The binder covered a largely helical surface of the transcriptional regulatory protein TcrA from Bacillota, where basic side chains border a small nonpolar patch. It was a 64-residue minibinder that met this surface with its second and third helices. All structures and binding changes came from a computational model that assessed predicted interfaces, and none was measured.

Target sequence: MEKPFHLQELEARIRSLTRRKFVQNDICLKCGEIKFDTIKREAYAKEEPVPLTRKENGILEYLLINIGRPVSQEELIEHVWDAAADSFSGAIRVHMSSLRKKLKAKLGYDPIQNKVGEGYKIREKSDR

Starting binder sequence: SINFEEARKKALELAKNGDEESAQRVEEYLDYLMEKIDDPYEQERLMEAFARIFHIVDKKIKNQ

This is the structural model for those sequences.
Amino acid sequence: MEKPFHLQELEARIRSLTRRKFVQNDICLKCGEIKFDTIKREAYAKEEPVPLTRKENGILEYLLINIGRPVSQEELIEHVWDAAADSFSGAIRVHMSSLRKKLKAKLGYDPIQNKVGEGYKIREKSDR
Amino acid sequence: SINFEEARKKALELAKNGDEESAQRVEEYLDYLMEKIDDPYEQERLMEAFARIFHIVDKKIKNQ
């Protein structure tokens, strides 16, 4: 008897046809033990919810979209605060610090690297 | 509940020297207050109030 997974395959094809095809475009963004549900706007670390502020959610989401490259402070301000960058440097400091502490508390390591002069990026684990 | 005006006043006093030690003290005070708040909206309001203080302190440190 054929397994019922044929219906799931059909659902996956329909879902694929209705998504924007140039986005890594799951409902959930993932990097290692971090997951962000873009519909519910909820973050998880090691499958446990991490209560984040709206700005922390925005920062995390944007870093997950841009895995593989540093994101500058200016780029984060423009995308998360929808504003010109130079009046918001204190906001990035405060929200980034809080985000990193909240994720570290759940993960046991800090998943966000600050590359001086380049910006922030998410990593799966520390090599050092 | 946290009295935001009192917190802002204390943070400004901690920040008055405009040096790295002052920035660390303001950050430690913010961390202390954040542990008392569970509501992310209230956390965000507190962080926005402190962000303006950090902007001033960070500019003073950079201009040394």

At the start, the binder's Leu30, Met47 and Phe54 gathered around target Val94, while its Glu27 and Asp58 paired with target Arg93 and its Asp31 with target Lys101. Each step made two binder mutations in the best design so far.

## Step 1: E48K and D58P

In the binder's third helix, Glu48 grazed target Lys55 and His95, and Asp58 formed a salt bridge with target Arg93. Carrying E48K and D58P, the binder was predicted to bind less strongly. No reliable pose emerged. Proline removes the charge and tends to disrupt helices, while lysine may be unwelcome near a basic surface.

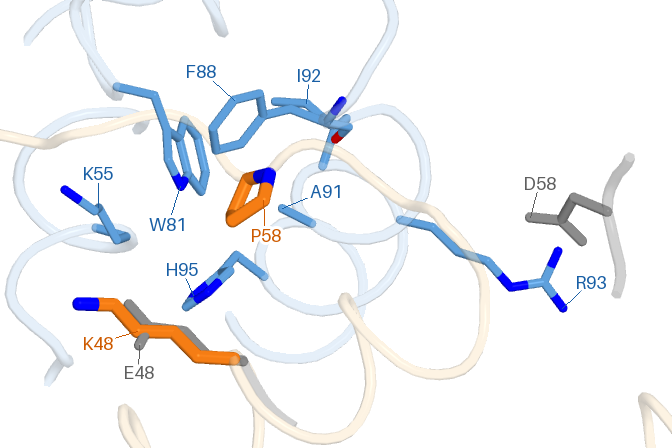
D58P and E48K laid onto the earlier pose near target Lys55, Arg93 and His95, with old side chains gray, new ones orange and target residues blue. Throughout, dashed lines are the polar contacts of just the one model drawn; some don't hold up in repeat predictions, and the text doesn't count them.

## Step 2: E48K and D58R

E48K was next paired with D58R, again replacing the aspartate that bridged to target Arg93. The modelled consequence was weakened binding, with no dependable pose. Arginine could repel Arg93, although E48K was common to both steps and may have contributed to both losses.

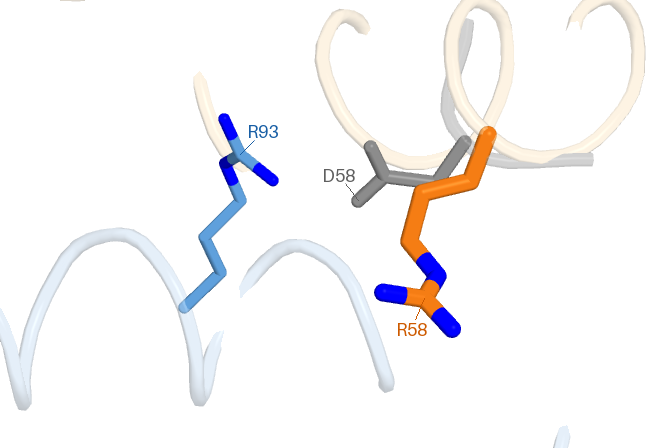
D58R laid onto the earlier pose beside target Arg93.

## Step 3: N3D and H55A

Binder Asn3, in a loop, had no steady target contact, whereas His55 in the third helix rested against target Ser87. With N3D and H55A, predicted binding improved greatly, and both were carried forward.

Asp3 stayed clear of the target, and Ala55 only brushed target Gly90. The pose shifted: binder Gln24 reached target Val116, and binder Glu27 packed against target Arg93 and gained a salt bridge with Arg100. Binder Gln43 and Glu44 let go of target Lys102 and Thr53, respectively. Removing the histidine ring plausibly allowed this reseating, though it was not tested alone.

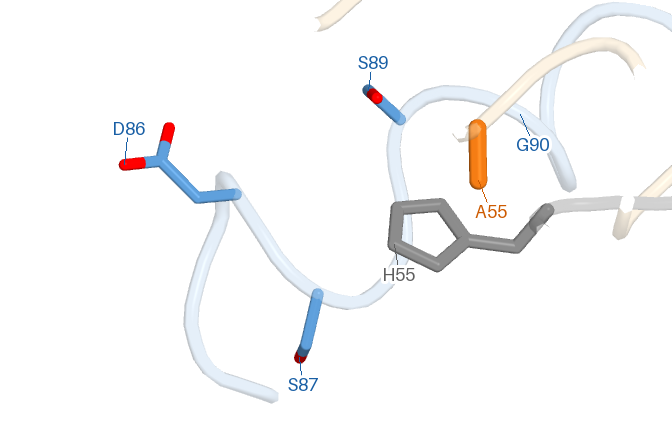
H55A near target Ser87 and Gly90.

## Step 4: D31N and A55N

Binder Asp31, in the second helix, hydrogen-bonded to target Ser97 and paired with Arg100, despite lying near the target's like-charged Asp110. Ala55 skimmed target Gly90. Relative to the best design so far, D31N with A55N seemed in the model to strongly disfavor complex formation.

Asn31 hydrogen-bonded to target Lys101, and Asn55 to the Gly90 backbone. Several starting contacts returned, while the Val116 contact and binder Glu27's bridge to Arg100 disappeared. Either the lost charge or the larger residue at 55 could have displaced the binder.

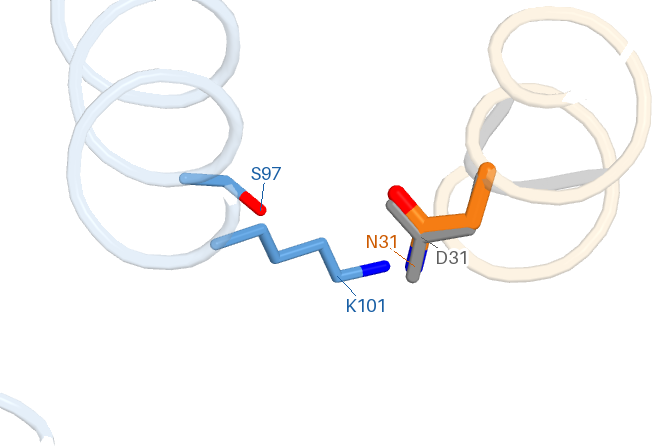
D31N near target Ser97 and Lys101, with the old binder laid onto the new pose.

## Step 5: E20G and A51Y

Binder Glu20 lay against target Val116, and binder Ala51 against target Val94. Given E20G and A51Y, the binder was expected to bind far less strongly. Gly20 made no steady contact. Tyr51 spread across target Ser87, Gly90, Ala91 and Val94, but binder Asp58 lost its bridge to Arg93. The ring may have wedged the third helix away, and glycine may have loosened the second.

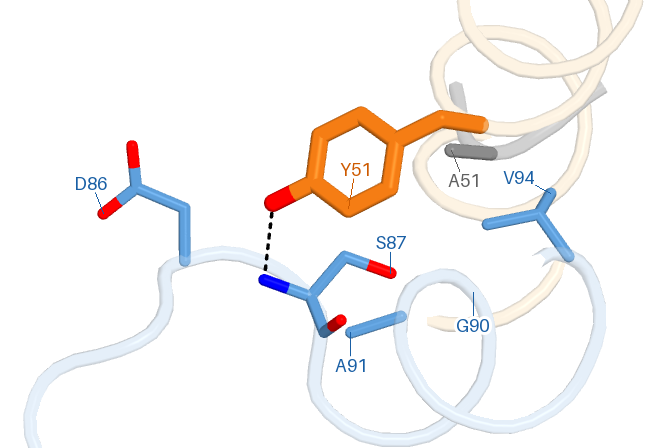
A51Y among target Ser87, Gly90, Ala91 and Val94.

## Step 6: F50V and F54Y

Binder Phe50 made only glancing contact with target Val94, while Phe54 covered target Gly90, Arg93 and Val94. The computed consequence of F50V and F54Y was greatly weakened binding. The model found no convincing pose. The added hydroxyl may fit poorly on this patch, or valine may leave a gap in the binder's own core.

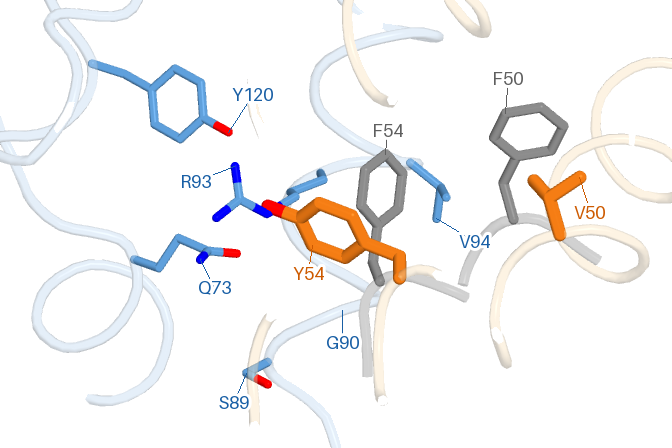
F54Y and F50V laid onto the earlier pose near target Gly90, Arg93 and Val94.

## Step 7: E27Q and A51L

Binder Glu27 bridged target Arg93 and Arg100 and hydrogen-bonded to Tyr120, while Ala51 touched target Val94. With E27Q and A51L, predicted binding deteriorated sharply. Gln27 packed against Arg93 and bonded to its backbone, but could form neither salt bridge. Leu51 reached target Gly90, Ala91 and Val94. A new bridge from binder Asp38 to target Lys101 evidently did not offset the lost charge, the added bulk or both.

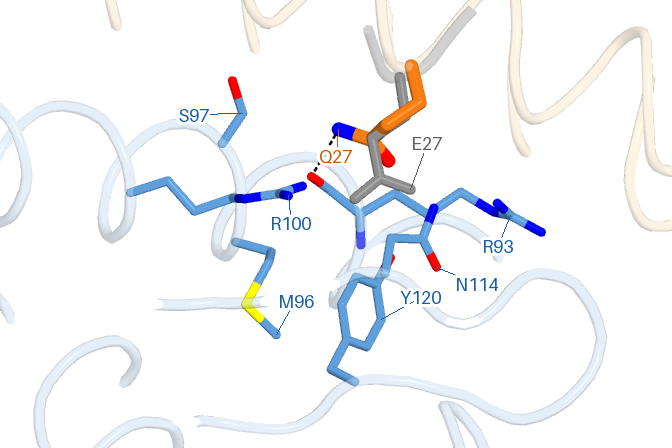
E27Q among target Arg93, Arg100 and Tyr120.

## Step 8: Q24Y and D31N

Binder Gln24 leaned on target Val116, and Asp31 engaged target Ser97 and Arg100. Q24Y with D31N appeared to strongly disfavor the modelled complex, and no pose could be trusted. This second loss involving D31N suggested that the charge at 31 mattered, without clearing the tyrosine.

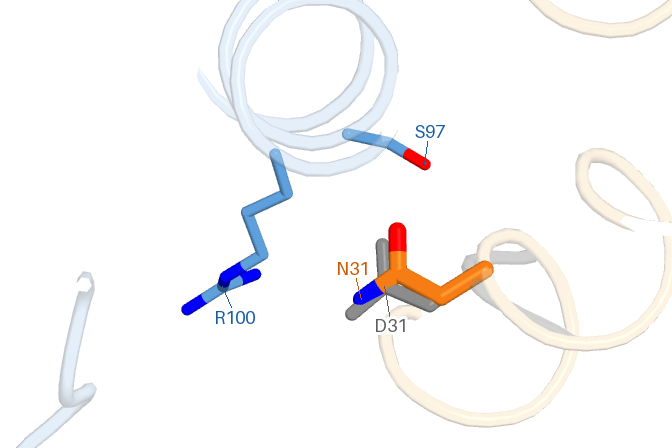
D31N laid onto the earlier pose beside target Ser97 and Arg100.

## Step 9: E20D and Q24W

Binder Glu20 and Gln24, a helical turn apart, both touched target Val116. Edited by E20D and Q24W, the binder was predicted to bind about as strongly, and the pair was not retained. Asp20 hydrogen-bonded to the target's Gly117 backbone, and Trp24 lay across target Asn114, Val116 and Gly119. This edge of the site apparently had room for a large ring, but the extra contact brought no net gain.

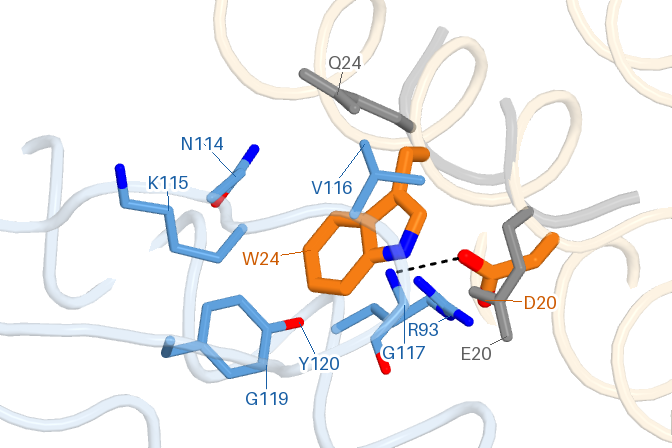
Q24W and E20D near target Asn114, Val116, Gly117 and Gly119.

## Step 10: Q24K and E35D

Binder Gln24 contacted target Val116, while Glu35 lay just within reach of target Lys101 and Lys104. The predicted consequence of Q24K and E35D was much weaker binding. Lys24 found no steady partner, and Asp35 paired with Lys101. The binder slid toward its starting contacts, and its Glu27 lost target Arg100 and Tyr120. A positive charge so close to Glu27 and the target's arginines may have unsettled that network.

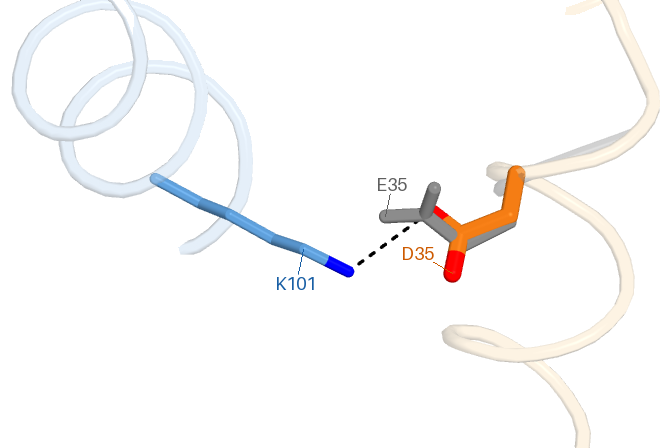
E35D beside target Lys101, with the old binder laid onto the new pose.

## Step 11: M34S and M47I

Binder Met34 packed against target Ser98 and Lys101, and Met47 against target Val94, His95 and Ser98. After M34S and M47I, computed binding fell steeply. Ser34 kept only a backbone hydrogen bond to Lys101, and Ile47 reached only Val94. The long, flexible methionines probably filled space that these shorter side chains could not.

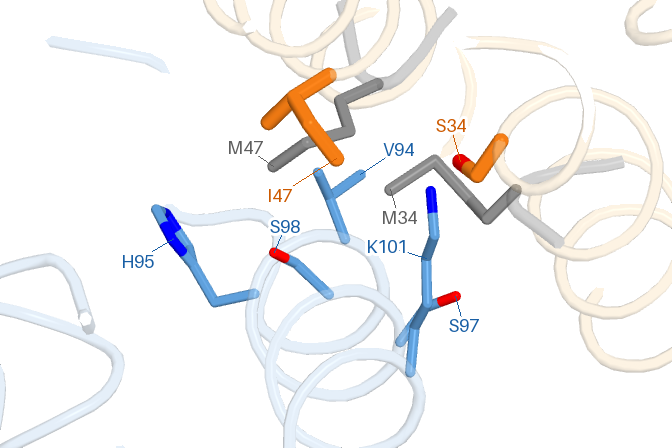
M34S and M47I near target Val94, His95, Ser98 and Lys101.

## Step 12: I37V and A55G

Binder Ile37, in the loop between the two contacting helices, made a backbone hydrogen bond to target Lys101, and Ala55 brushed target Gly90. I37V with A55G seemed to make the predicted complex far less favorable.

Val37 lost steady contact, while Gly55 still grazed Gly90. Starting contacts reappeared, and binder Glu27 again lost target Arg100. Alanine may suit position 55 by being both small and helix-favoring, unlike histidine, asparagine or glycine, but I37V could also have caused the loss.

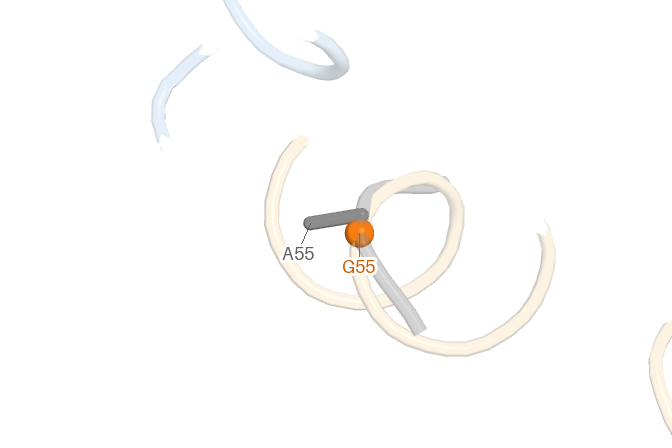
A55G, with the old binder laid onto the new pose and no target residue close enough to be drawn.

## Step 13: E35W and Q43E

Binder Glu35 sat at the fringe of target Lys101 and Lys104, and Gln43, in the third helix, packed against Lys101. With E35W and Q43E, the binder was expected to bind more strongly, and both joined N3D and H55A in the best design so far.

Trp35 lay over target Lys101, Lys104 and Ala105, while Glu43 kept its packing and added a salt bridge to Lys101. Lysine offers both a nonpolar stem and a charged tip, so the two mutations may have complemented each other. Their separate shares were unknown.

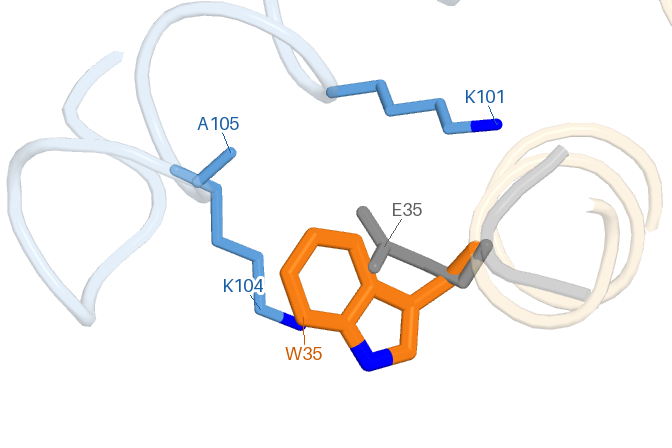
E35W against target Lys101, Lys104 and Ala105.

## Step 14: E27K and F54I

Binder Glu27 held target Arg93, Arg100 and Tyr120, and Phe54 lay over target Gly90, Arg93 and Val94. The modelled consequence of E27K and F54I was severely weakened binding, with no credible pose. Lysine would face two arginines, and isoleucine lacks the flat ring that presumably suited the shallow patch at Gly90.

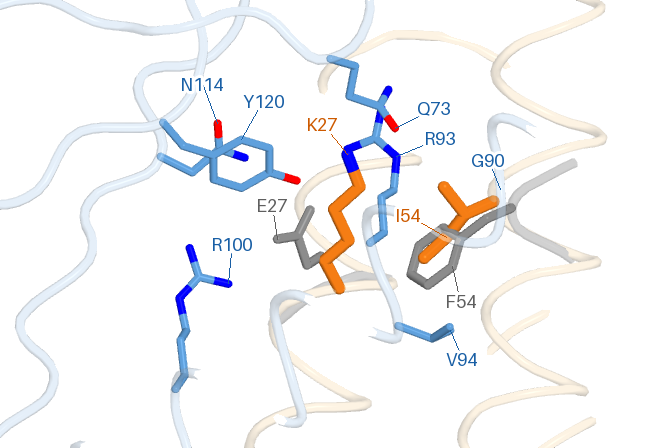
E27K and F54I laid onto the earlier pose near target Arg93, Val94, Arg100 and Tyr120.

## Step 15: D31Y and D58E

Binder Asp31 bound target Ser97 and Arg100 close to Asp110, and binder Asp58 paired with target Arg93. With D31Y and D58E, predicted binding deteriorated greatly. Tyr31 packed against target Arg100, Lys101 and Asp110 and hydrogen-bonded to the last, while Glu58 preserved the Arg93 bridge. Arg100, however, lost its salt bridges to both binder positions 27 and 31, which probably outweighed relief of the repulsion from Asp110.

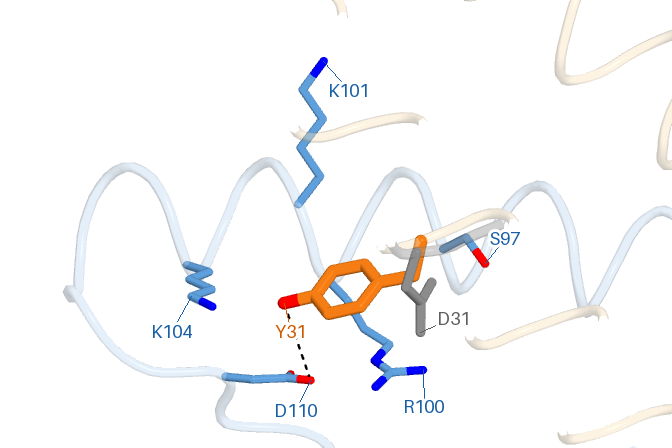
D31Y among target Arg100, Lys101 and Asp110.

## Step 16: D31Q and D58E

D31Q and D58E replaced the same two aspartates, the partners of target Arg100 and Arg93. Against the best design so far, this pair seemed to strongly disfavor binding in the model.

Gln31 hydrogen-bonded to target Ser97 but only packed against Arg100. Glu58 kept its bridge and added a hydrogen bond to target Gln73, while binder Trp35 lost target Ala105. Every neutral replacement at 31 had accompanied a large loss, pointing to the charge, although a cost from D58E could not be excluded.

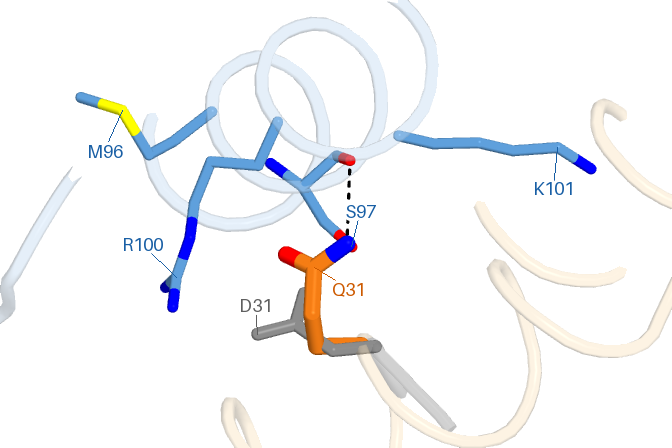
D31Q near target Ser97 and Arg100.

## Step 17: E27N and A51E

Binder Glu27 linked target Arg93, Arg100 and Tyr120, and Ala51 rested on target Val94. Bearing E27N and A51E, the binder was predicted to bind far more weakly. Asn27 only grazed Arg93 and Tyr120, probably lacking both reach and charge. Glu51 pressed against target Phe88, Ala91 and Val94, a nonpolar setting likely to suit a carboxylate poorly.

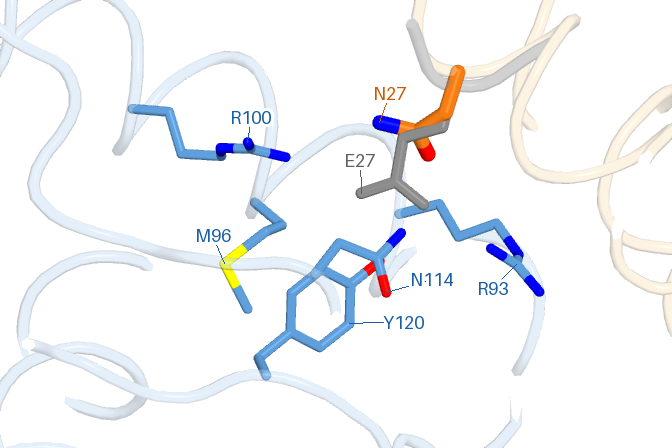
E27N near target Arg93, Arg100 and Tyr120.

## Step 18: E27G and F54A

Binder Glu27 and Phe54 both packed against target Arg93, with the former also holding Arg100 and Tyr120 and the latter covering Gly90 and Val94. The computed consequence of E27G and F54A was greatly weakened binding. No reliable pose remained, consistent with removing a charged anchor and a nonpolar one together.

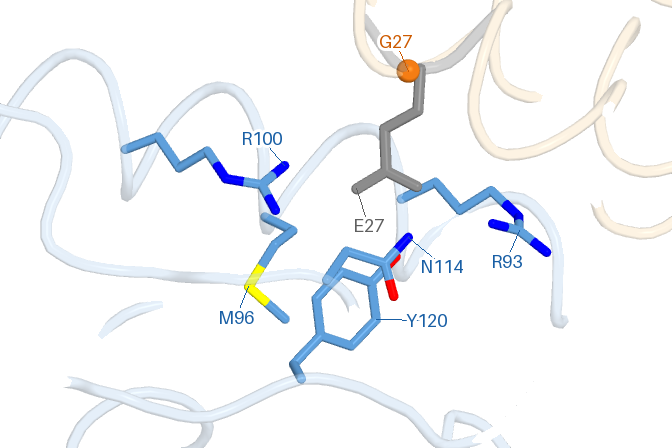
E27G laid onto the earlier pose near target Arg93, Arg100 and Tyr120.

## What the target wants from a binder

The best design overall came from step 13 and carried N3D, E35W, Q43E and H55A. Its interface was confidently modelled, and its predicted binding was far stronger than that of the start.

Final binder sequence: SIDFEEARKKALELAKNGDEESAQRVEEYLDYLMWKIDDPYEEERLMEAFARIFAIVDKKIKNQ

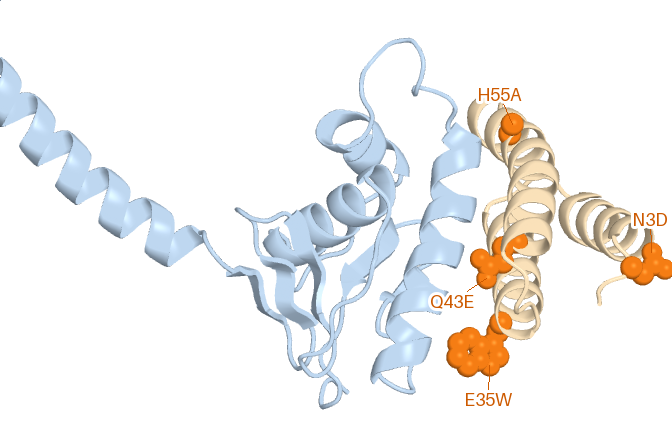
The final complex, with the target pale blue, the binder pale orange and side chains that differ from the start as orange spheres.

Because mutations came in pairs, preferences at single positions remained inferences. The predictions favored acidic binder residues facing the target's basic ones: Glu27 between Arg93 and Arg100, Asp31 at Arg100, Asp58 at Arg93 and Glu43 at Lys101. They also favored nonpolar cover of target Val94 and its neighbors by binder Leu30, Met34, Met47 and Phe54, with Trp35 over the target's Lys101 and Lys104. Alanine was preferred at binder positions 51 and 55, while positions 20 and 24 tolerated aspartate and tryptophan together.

The predictions argued against neutralizing or reversing the acidic anchors, adding positive charge along this face, replacing Phe54, shortening the methionines, enlarging residues 51 or 55, and putting glycine or proline into the contacting helices. Extra contacts generally did not help predicted binding when the salt bridges to target Arg93 or Arg100 were lost.